Q: The target is the KilA-N domain-containing protein from Halopseudomonas.

Target sequence: MTNTNIITRDYNGNVFHFREDGYFNMTKATKAFGKQLINFWSNVSTTEYILELAAAVDTHWNPNVFSNRLERVQAARSLLTNSFQGRAGGTWGHPKLAVFFARWLDIKFAVFCDMVIDDILNKKAELTITKPEESAVMASL

Starting binder: DEELSEEEKRLLEEAKRQVKYGKKLYKKSMNSPLSKEEFEEIMRELEKILKRLKEMEDELGLNSEFLSLAQMFALYPDETRIKYEKEFGGQ

Computed backbone of the complex, before any changes:
């Protein structure tokens, strides 16, 4: 099990789940807003967005290896989401997908998600940069 | 891997059958010359499957196999409708 830390944030009396890599629990968020995740995936705007996002985040993305549009969309979803069973279960979405998804739920919630994800990722980037320097300081002591 | 209840197992097997049937309907709509009525029957069947999968999501929404099946199916109704409108459109 590689998702060791779940970060929680409150929004309008509901608790939302993020990972340290910025992945976001789409399933629980959808339920909190009384919507259904299958409806998100059935929208043409969603399929167009994730095809563009796959090309943007994966330097090896080659749409020509797929037989048809359906296979390309399914590959893009597999690249941008992970699904798990259990209490931490559901579909977890890539941070670059999360704001688009959250806008489908609610525009103010999307702004909230963008700020939370940005905070998570900036803290992780700071820890990565600081760790080598902290190690060097500790070694010199 | 958490255990599934017998009811969840039954629903998951139904979801597999429904998605398999939906895939056959989708392929027929994309690969065969069909009458307007045949297309409309396929569209109705795909919408019935979609409604059923939405009902199952309340129970199986954290199940990874169900989510994969539902995500795969989710495009079939809309893709079929787009082709219907292209071939018979103006309504």
């Amino acid at each position: 099990m590689t998702n060791t830390n779940i970060i929680t944030r409150d929004y309008n009396g509901n608790v939302f789940h993020f990972r340290e890599d910025g992945y976001f629990n789409m399933t629980k968020a959808t339920k909190a807003f009384g919507k259904q995740l299958i409806n998100f995936w059935s929208n043409v705007s969603t399929t167009e967005y994730i095809l563009e996002l796959a090309a943007a985040v994966d330097t090896h993305w080659n749409p020509n290896v797929f037989s048809n549009r359906l296979e390309r969309v399914q590959a893009a979803r597999s690249l941008l989401t992970n699904s798990f069973q259990g209490r931490a279960g559901g579909t977890w979405g890539h941070p670059k997908l999360a704001v688009f998804f959250a806008r489908w739920l609610d525009i103010k919630f999307a702004v909230f998600c963008d700020m939370v994800i940005d905070d998570i990722l900036n803290k992780k980037a700071e820890l990565t940069i600081t760790k080598p320097e902290e190690s060097a300081v500790m070694a010199s002591l | 891997d958490e255990e599934l209840s017998e009811e969840e197992k039954r629903l998951l097997e139904e979801a597999k059958r429904q998605v398999k049937y939906g895939k056959k309907l989708y392929k027929k709509s994309m690969n065969s010359p069909l009458s307007k009525e045949e297309f409309e029957e396929i569209m109705r069947e795909l919408e019935k499957i979609l409604k059923r999968l939405k009902e199952m999501e309340d129970e199986l929404g954290l199940n990874s196999e169900f989510l994969s099946l539902a995500q795969m199916f989710a495009l079939y109704p809309d893709e079929t409708r787009i082709k219907y409108e292209k071939e018979f459109g103006g309504q």

A: All structures and binding effects here are predicted, not measured, and may be mistaken.

Q: What does E2T do, in a binder loop?

A: Predicted binding is unchanged. E2 only grazes target Q85, and threonine makes no lasting contact, so little seems at stake. The starting design remains the current lead.

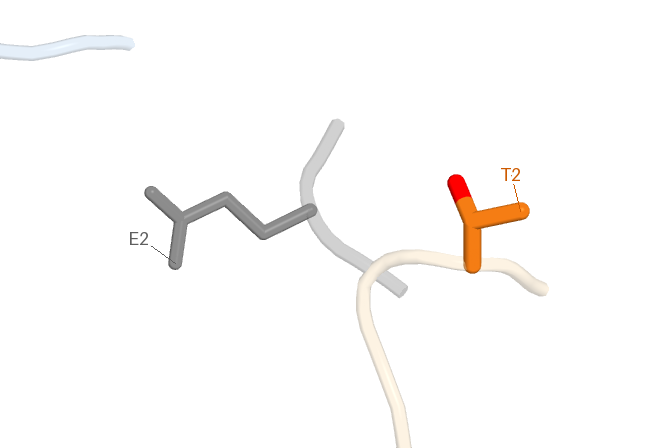
E2T, with the old binder overlaid on the new pose (old side chain gray, new orange); target residues, blue in close-ups, are too distant to appear. The close-ups each come from a single predicted structure, whose polar contacts are dashed; the description keeps to bonds found in a majority of the models.

Q: And L50F with K54Q, in helix 2?

A: This variant ranks better and becomes the current lead. Leucine rests against target I38, while the larger phenylalanine also reaches S42. Q54 keeps lysine's hydrogen bond to target N39 but gives up its Q36 and I38 contacts. Binder D58 and Q71 gain hydrogen bonds to target Q36 and W41, respectively. Wider surface coverage may help, though neither mutation is isolated.

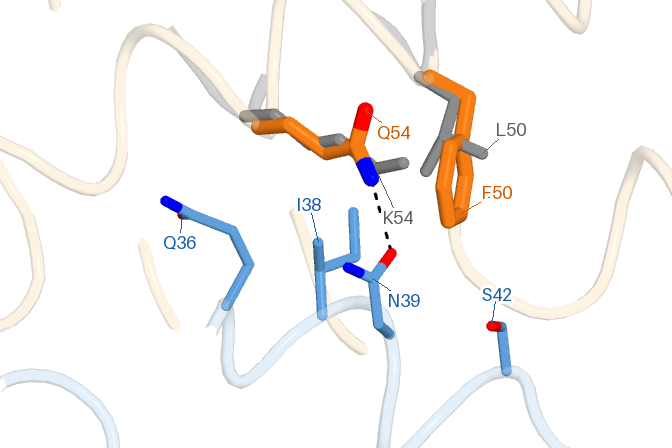
L50F and K54Q with target Q36, I38, N39 and S42.

Q: What about L67A and D78N, in helix 3?

A: The predicted effect is positive, and both carry forward. Alanine gives up leucine's contact with target G90, while N78, like aspartate, only skims target S42 and V44. Binder L62 gains a backbone hydrogen bond with G90, although Q71 loses its bond to W41. A smaller side chain may let the loop settle closer, but removing the charge could also matter.

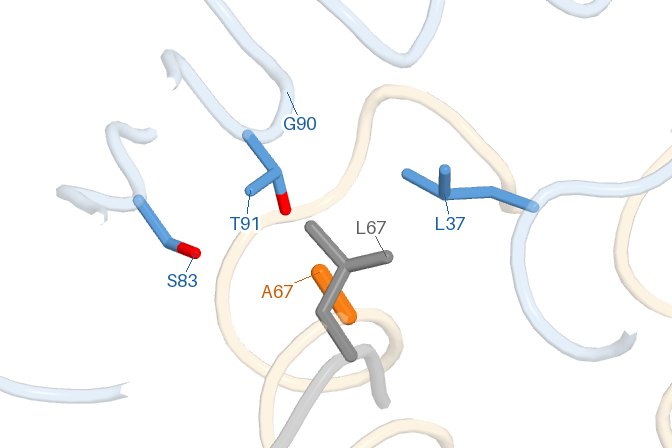
L67A with target L37, S83, G90 and T91.

Q: How do L62F in the loop and L75A in helix 3 fare?

A: The variant is expected to be a stronger binder and becomes the current lead. L62 touches target T27, K28 and G89 and hydrogen-bonds to G90. Phenylalanine loses K28 and that bond but spreads across T27, F84, Q85, G89 and G90, a patch that plausibly suits a flat ring. Alanine surrenders leucine's contacts with target L70 and V73, while binder I82 gains target V44. The credit cannot be divided.

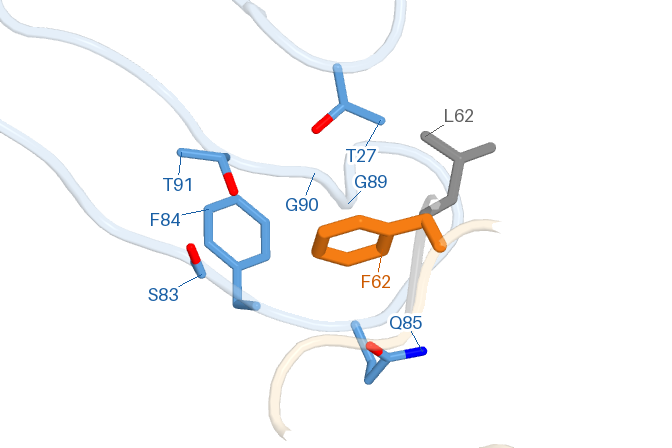
L62F with target T27, F84, Q85, G89 and G90.

Q: What happens with F50H?

A: Predicted binding is reduced, so F50 stays. Phenylalanine lies against target I38, N39 and S42. Histidine keeps I38 and hydrogen-bonds to N39 but loses S42, and binder I82 leaves target V44. The new bond apparently does not repay the lost packing.

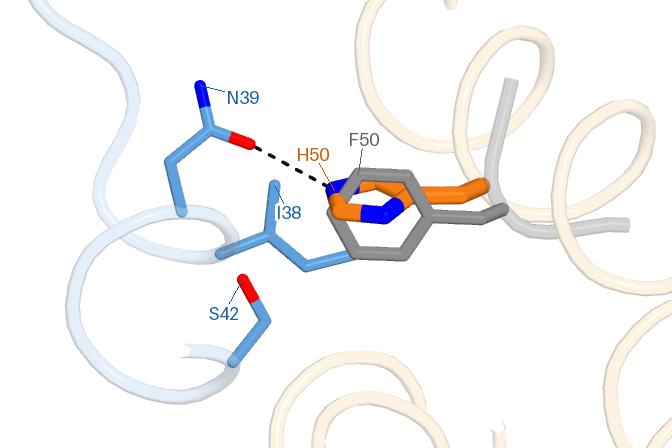
F50H with target I38, N39 and S42.

Q: And F50H together with S64D, in helix 3?

A: It ranks worse than the current lead. H50 again misses target S42. Serine nestles against target S83, F84 and Q85, whereas aspartate retains only Q85, including the backbone hydrogen bond. A charge may sit poorly beside F84, but F50H alone could explain the decline.

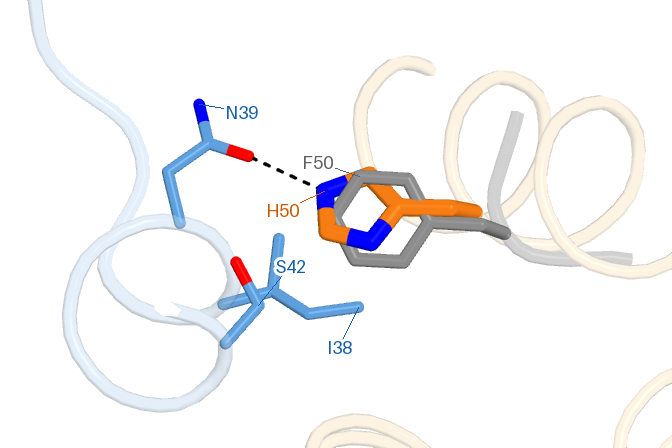
F50H in the S64D variant, with target I38, N39 and S42.

Q: What does Y26H do, in helix 1?

A: The ranking is about level, and Y26 stays. Both rings lean on target L70, so either seems sufficient.

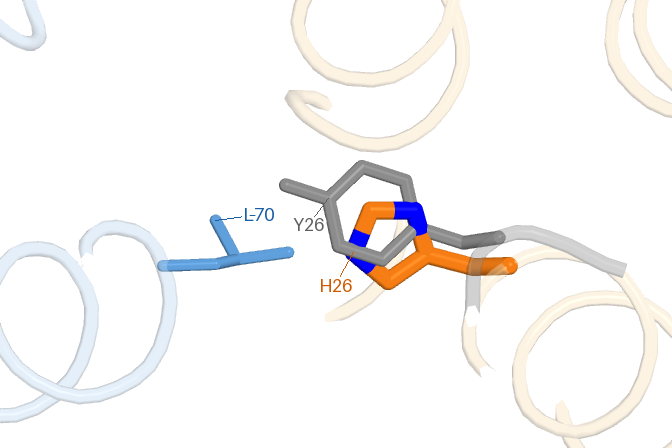
Y26H with target L70.

Q: What about F50H with S64P?

A: This is expected to be a far weaker binder. Besides H50 missing target S42, position 64 loses target S83, F84 and its backbone hydrogen bond to Q85, and binder F62 also loses Q85. Proline has no backbone NH and restricts the chain, which may explain why the drop exceeds that of F50H alone.

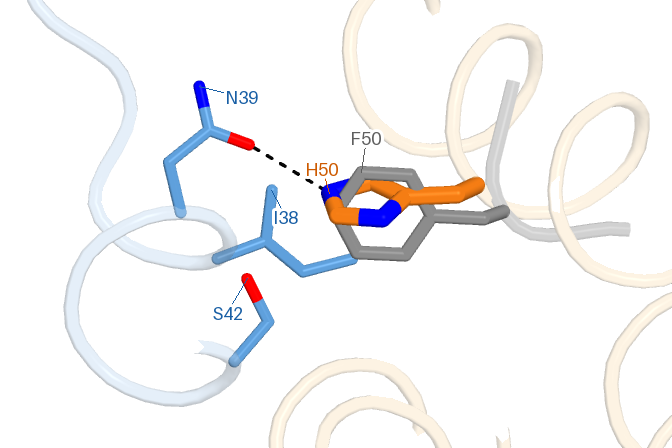
F50H in the S64P variant, with target I38, N39 and S42.

Q: And Q71M with R81K, in helix 3?

A: The predicted effect is neutral, so neither is kept. Methionine preserves glutamine's packing against target W41 and R77, and trades side-chain hydrogen bonds to R77 and T91 for a backbone bond to R77 and contact with T91. Filling this space may matter more than polarity. Neither residue at 81 engages the target consistently here.

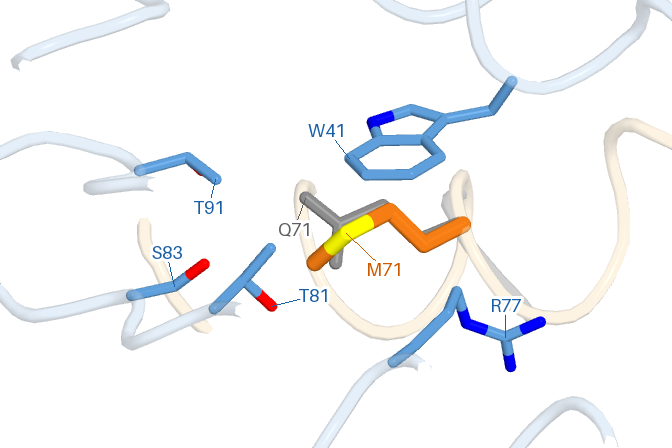
Q71M with target W41, R77, T81, S83 and T91.

Q: How does P77F fare, in the same helix?

A: It is superior by the score and becomes the current lead. Proline makes no stable contact and phenylalanine merely brushes target S42, so direct contact explains little. Binder N78, however, moves a hydrogen bond from the backbone of target S42 to that of W41 and settles against S42, while binder E57 gains target I38. Removing proline may let the helix seat its neighboring residues better.

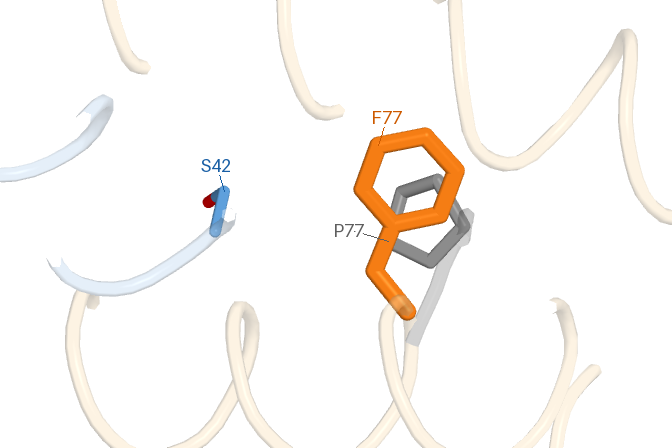
P77F with target S42.

Q: What about F62I with A75V?

A: The variant ranks worse and is dropped. Isoleucine only skims target T27, F84, Q85 and G90, which phenylalanine covers. Valine makes firmer contact than alanine with target L70 and V73. Losing the ring is a plausible cause, though valine's part is unresolved.

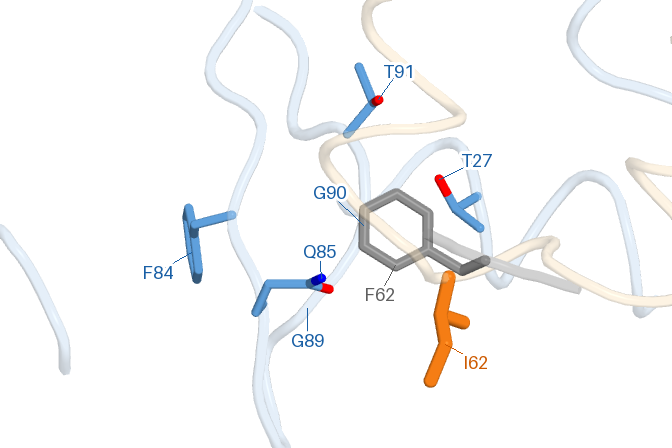
F62I with target T27, F84, Q85, G89 and G90.

Q: And F39M with F50H, both in helix 2?

A: Predicted binding is essentially unchanged, and the current lead stands. Binder position 39 has no persistent contact either way. This time H50 holds both target I38 and S42 and hydrogen-bonds to N39 and S42. Keeping S42 may be why histidine is tolerated, but both F39M and the inherited P77F distinguish this variant from the earlier ones.

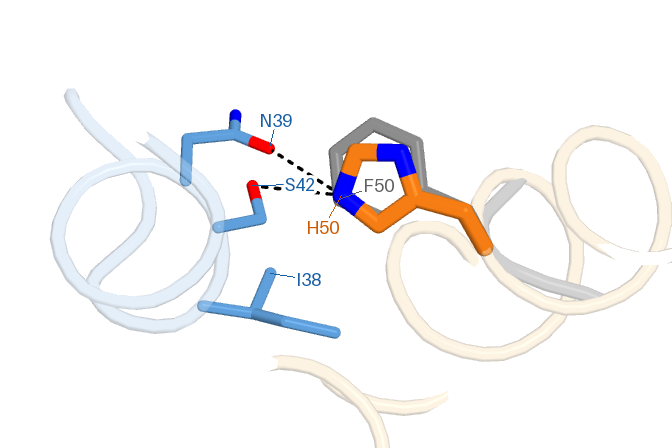
F50H in the F39M variant, with target I38, N39 and S42.

Q: What does E79W do, in helix 3?

A: The predicted effect is negative, so E79 stays. Glutamate forms a salt bridge with target R69. Tryptophan touches target T47, L51, R69 and V73, but that broader contact apparently cannot replace the charge pairing.

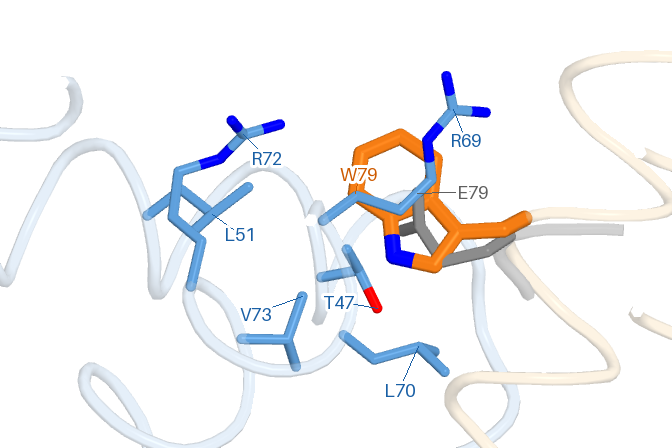
E79W with target T47, L51, R69 and V73.

Q: How about F50H with S64V?

A: It ranks about the same and is not adopted. H50 again retains target S42, hydrogen-bonding to it and N39. Valine loses serine's side-chain hydrogen bond to target Q85 but keeps the backbone bond and lies against S83 and F84. That suggests the hydroxyl is dispensable in this pairing.

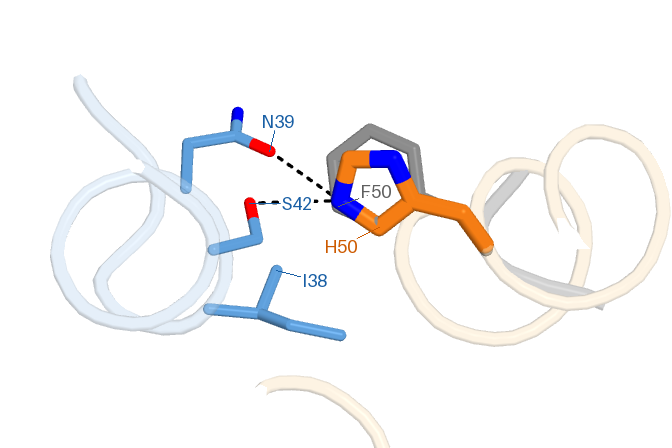
F50H in the S64V variant, with target I38, N39 and S42.

Q: And I82D, in helix 3?

A: It is inferior by the score, so I82 stays. Isoleucine makes a nonpolar contact with target V44 that aspartate abandons. Binder N78 also loses V44 and its hydrogen bond to the backbone of target N43. A carboxylate probably suits this hydrophobic spot poorly.

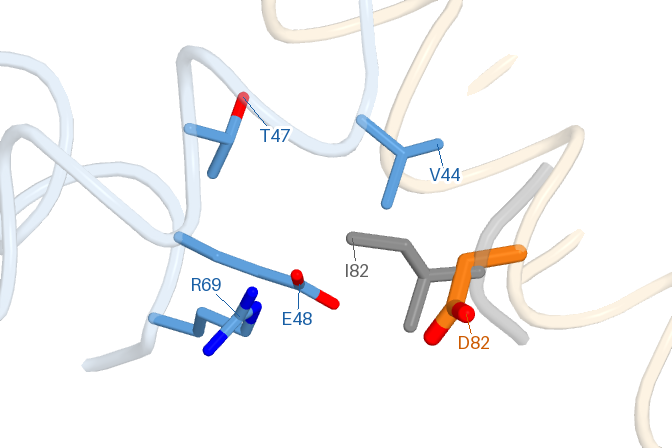
I82D with target V44, T47, E48 and R69.

Q: What about M72L with F77W, also in helix 3?

A: Predicted binding holds steady, and neither is kept. Leucine sits more firmly than methionine against target Q74, while tryptophan, like phenylalanine, only grazes target S42. Binder A75 gains target L70 and F50 loses target N39. The larger ring shows no evident benefit.

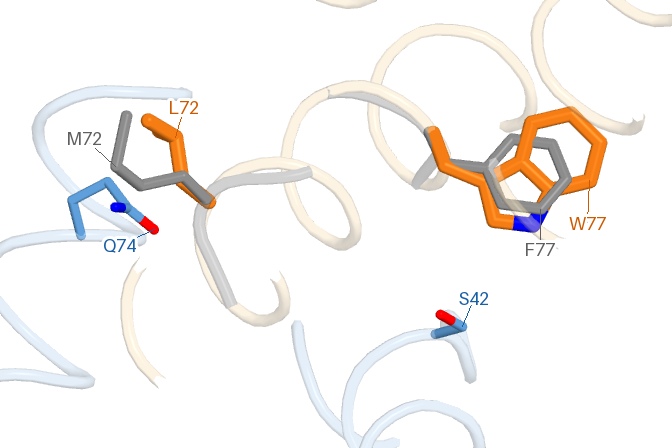
M72L and F77W with target S42 and Q74.

Q: Which design is best overall?

A: The one carrying L50F, K54Q, L62F, L67A, L75A, P77F and D78N. It ranks far better than the start, with a confidently predicted interface.

Final binder: DEELSEEEKRLLEEAKRQVKYGKKLYKKSMNSPLSKEEFEEIMRELEKIFKRLQEMEDELGFNSEFASLAQMFAAYFNETRIKYEKEFGGQ

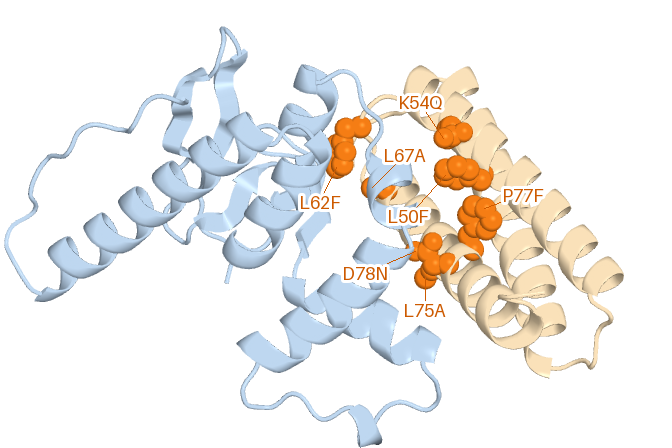
The final complex, with the target pale blue, the binder pale orange and side chains that differ from the start as orange spheres.

Q: What does this target want from a binder?

A: The predictions favor nonpolar cover for target I38, from binder F50, L53 and A70, with position 50 also reaching target S42. They favor I82 against target V44 and an acidic E79 opposite target R69. An aromatic F62 over target T27, F84, Q85 and G90 also appears useful, as do alanines at 67 and 75, though these arrive in paired mutations.

Polar binder residues supply hydrogen bonds: Q54, E57 and D58 to the target's Q36–N39 stretch, and N78 to the backbone of target W41 and N43. Binder position 64 seems to suit a small, uncharged residue that keeps its backbone bond to target Q85, while 71 accepts glutamine or methionine against target W41 and R77.

The predictions argue against proline at binder position 77 and probably 64, aspartate at 82, and trading the salt bridge at 79 for bulk. Histidine at 50 at best matches phenylalanine.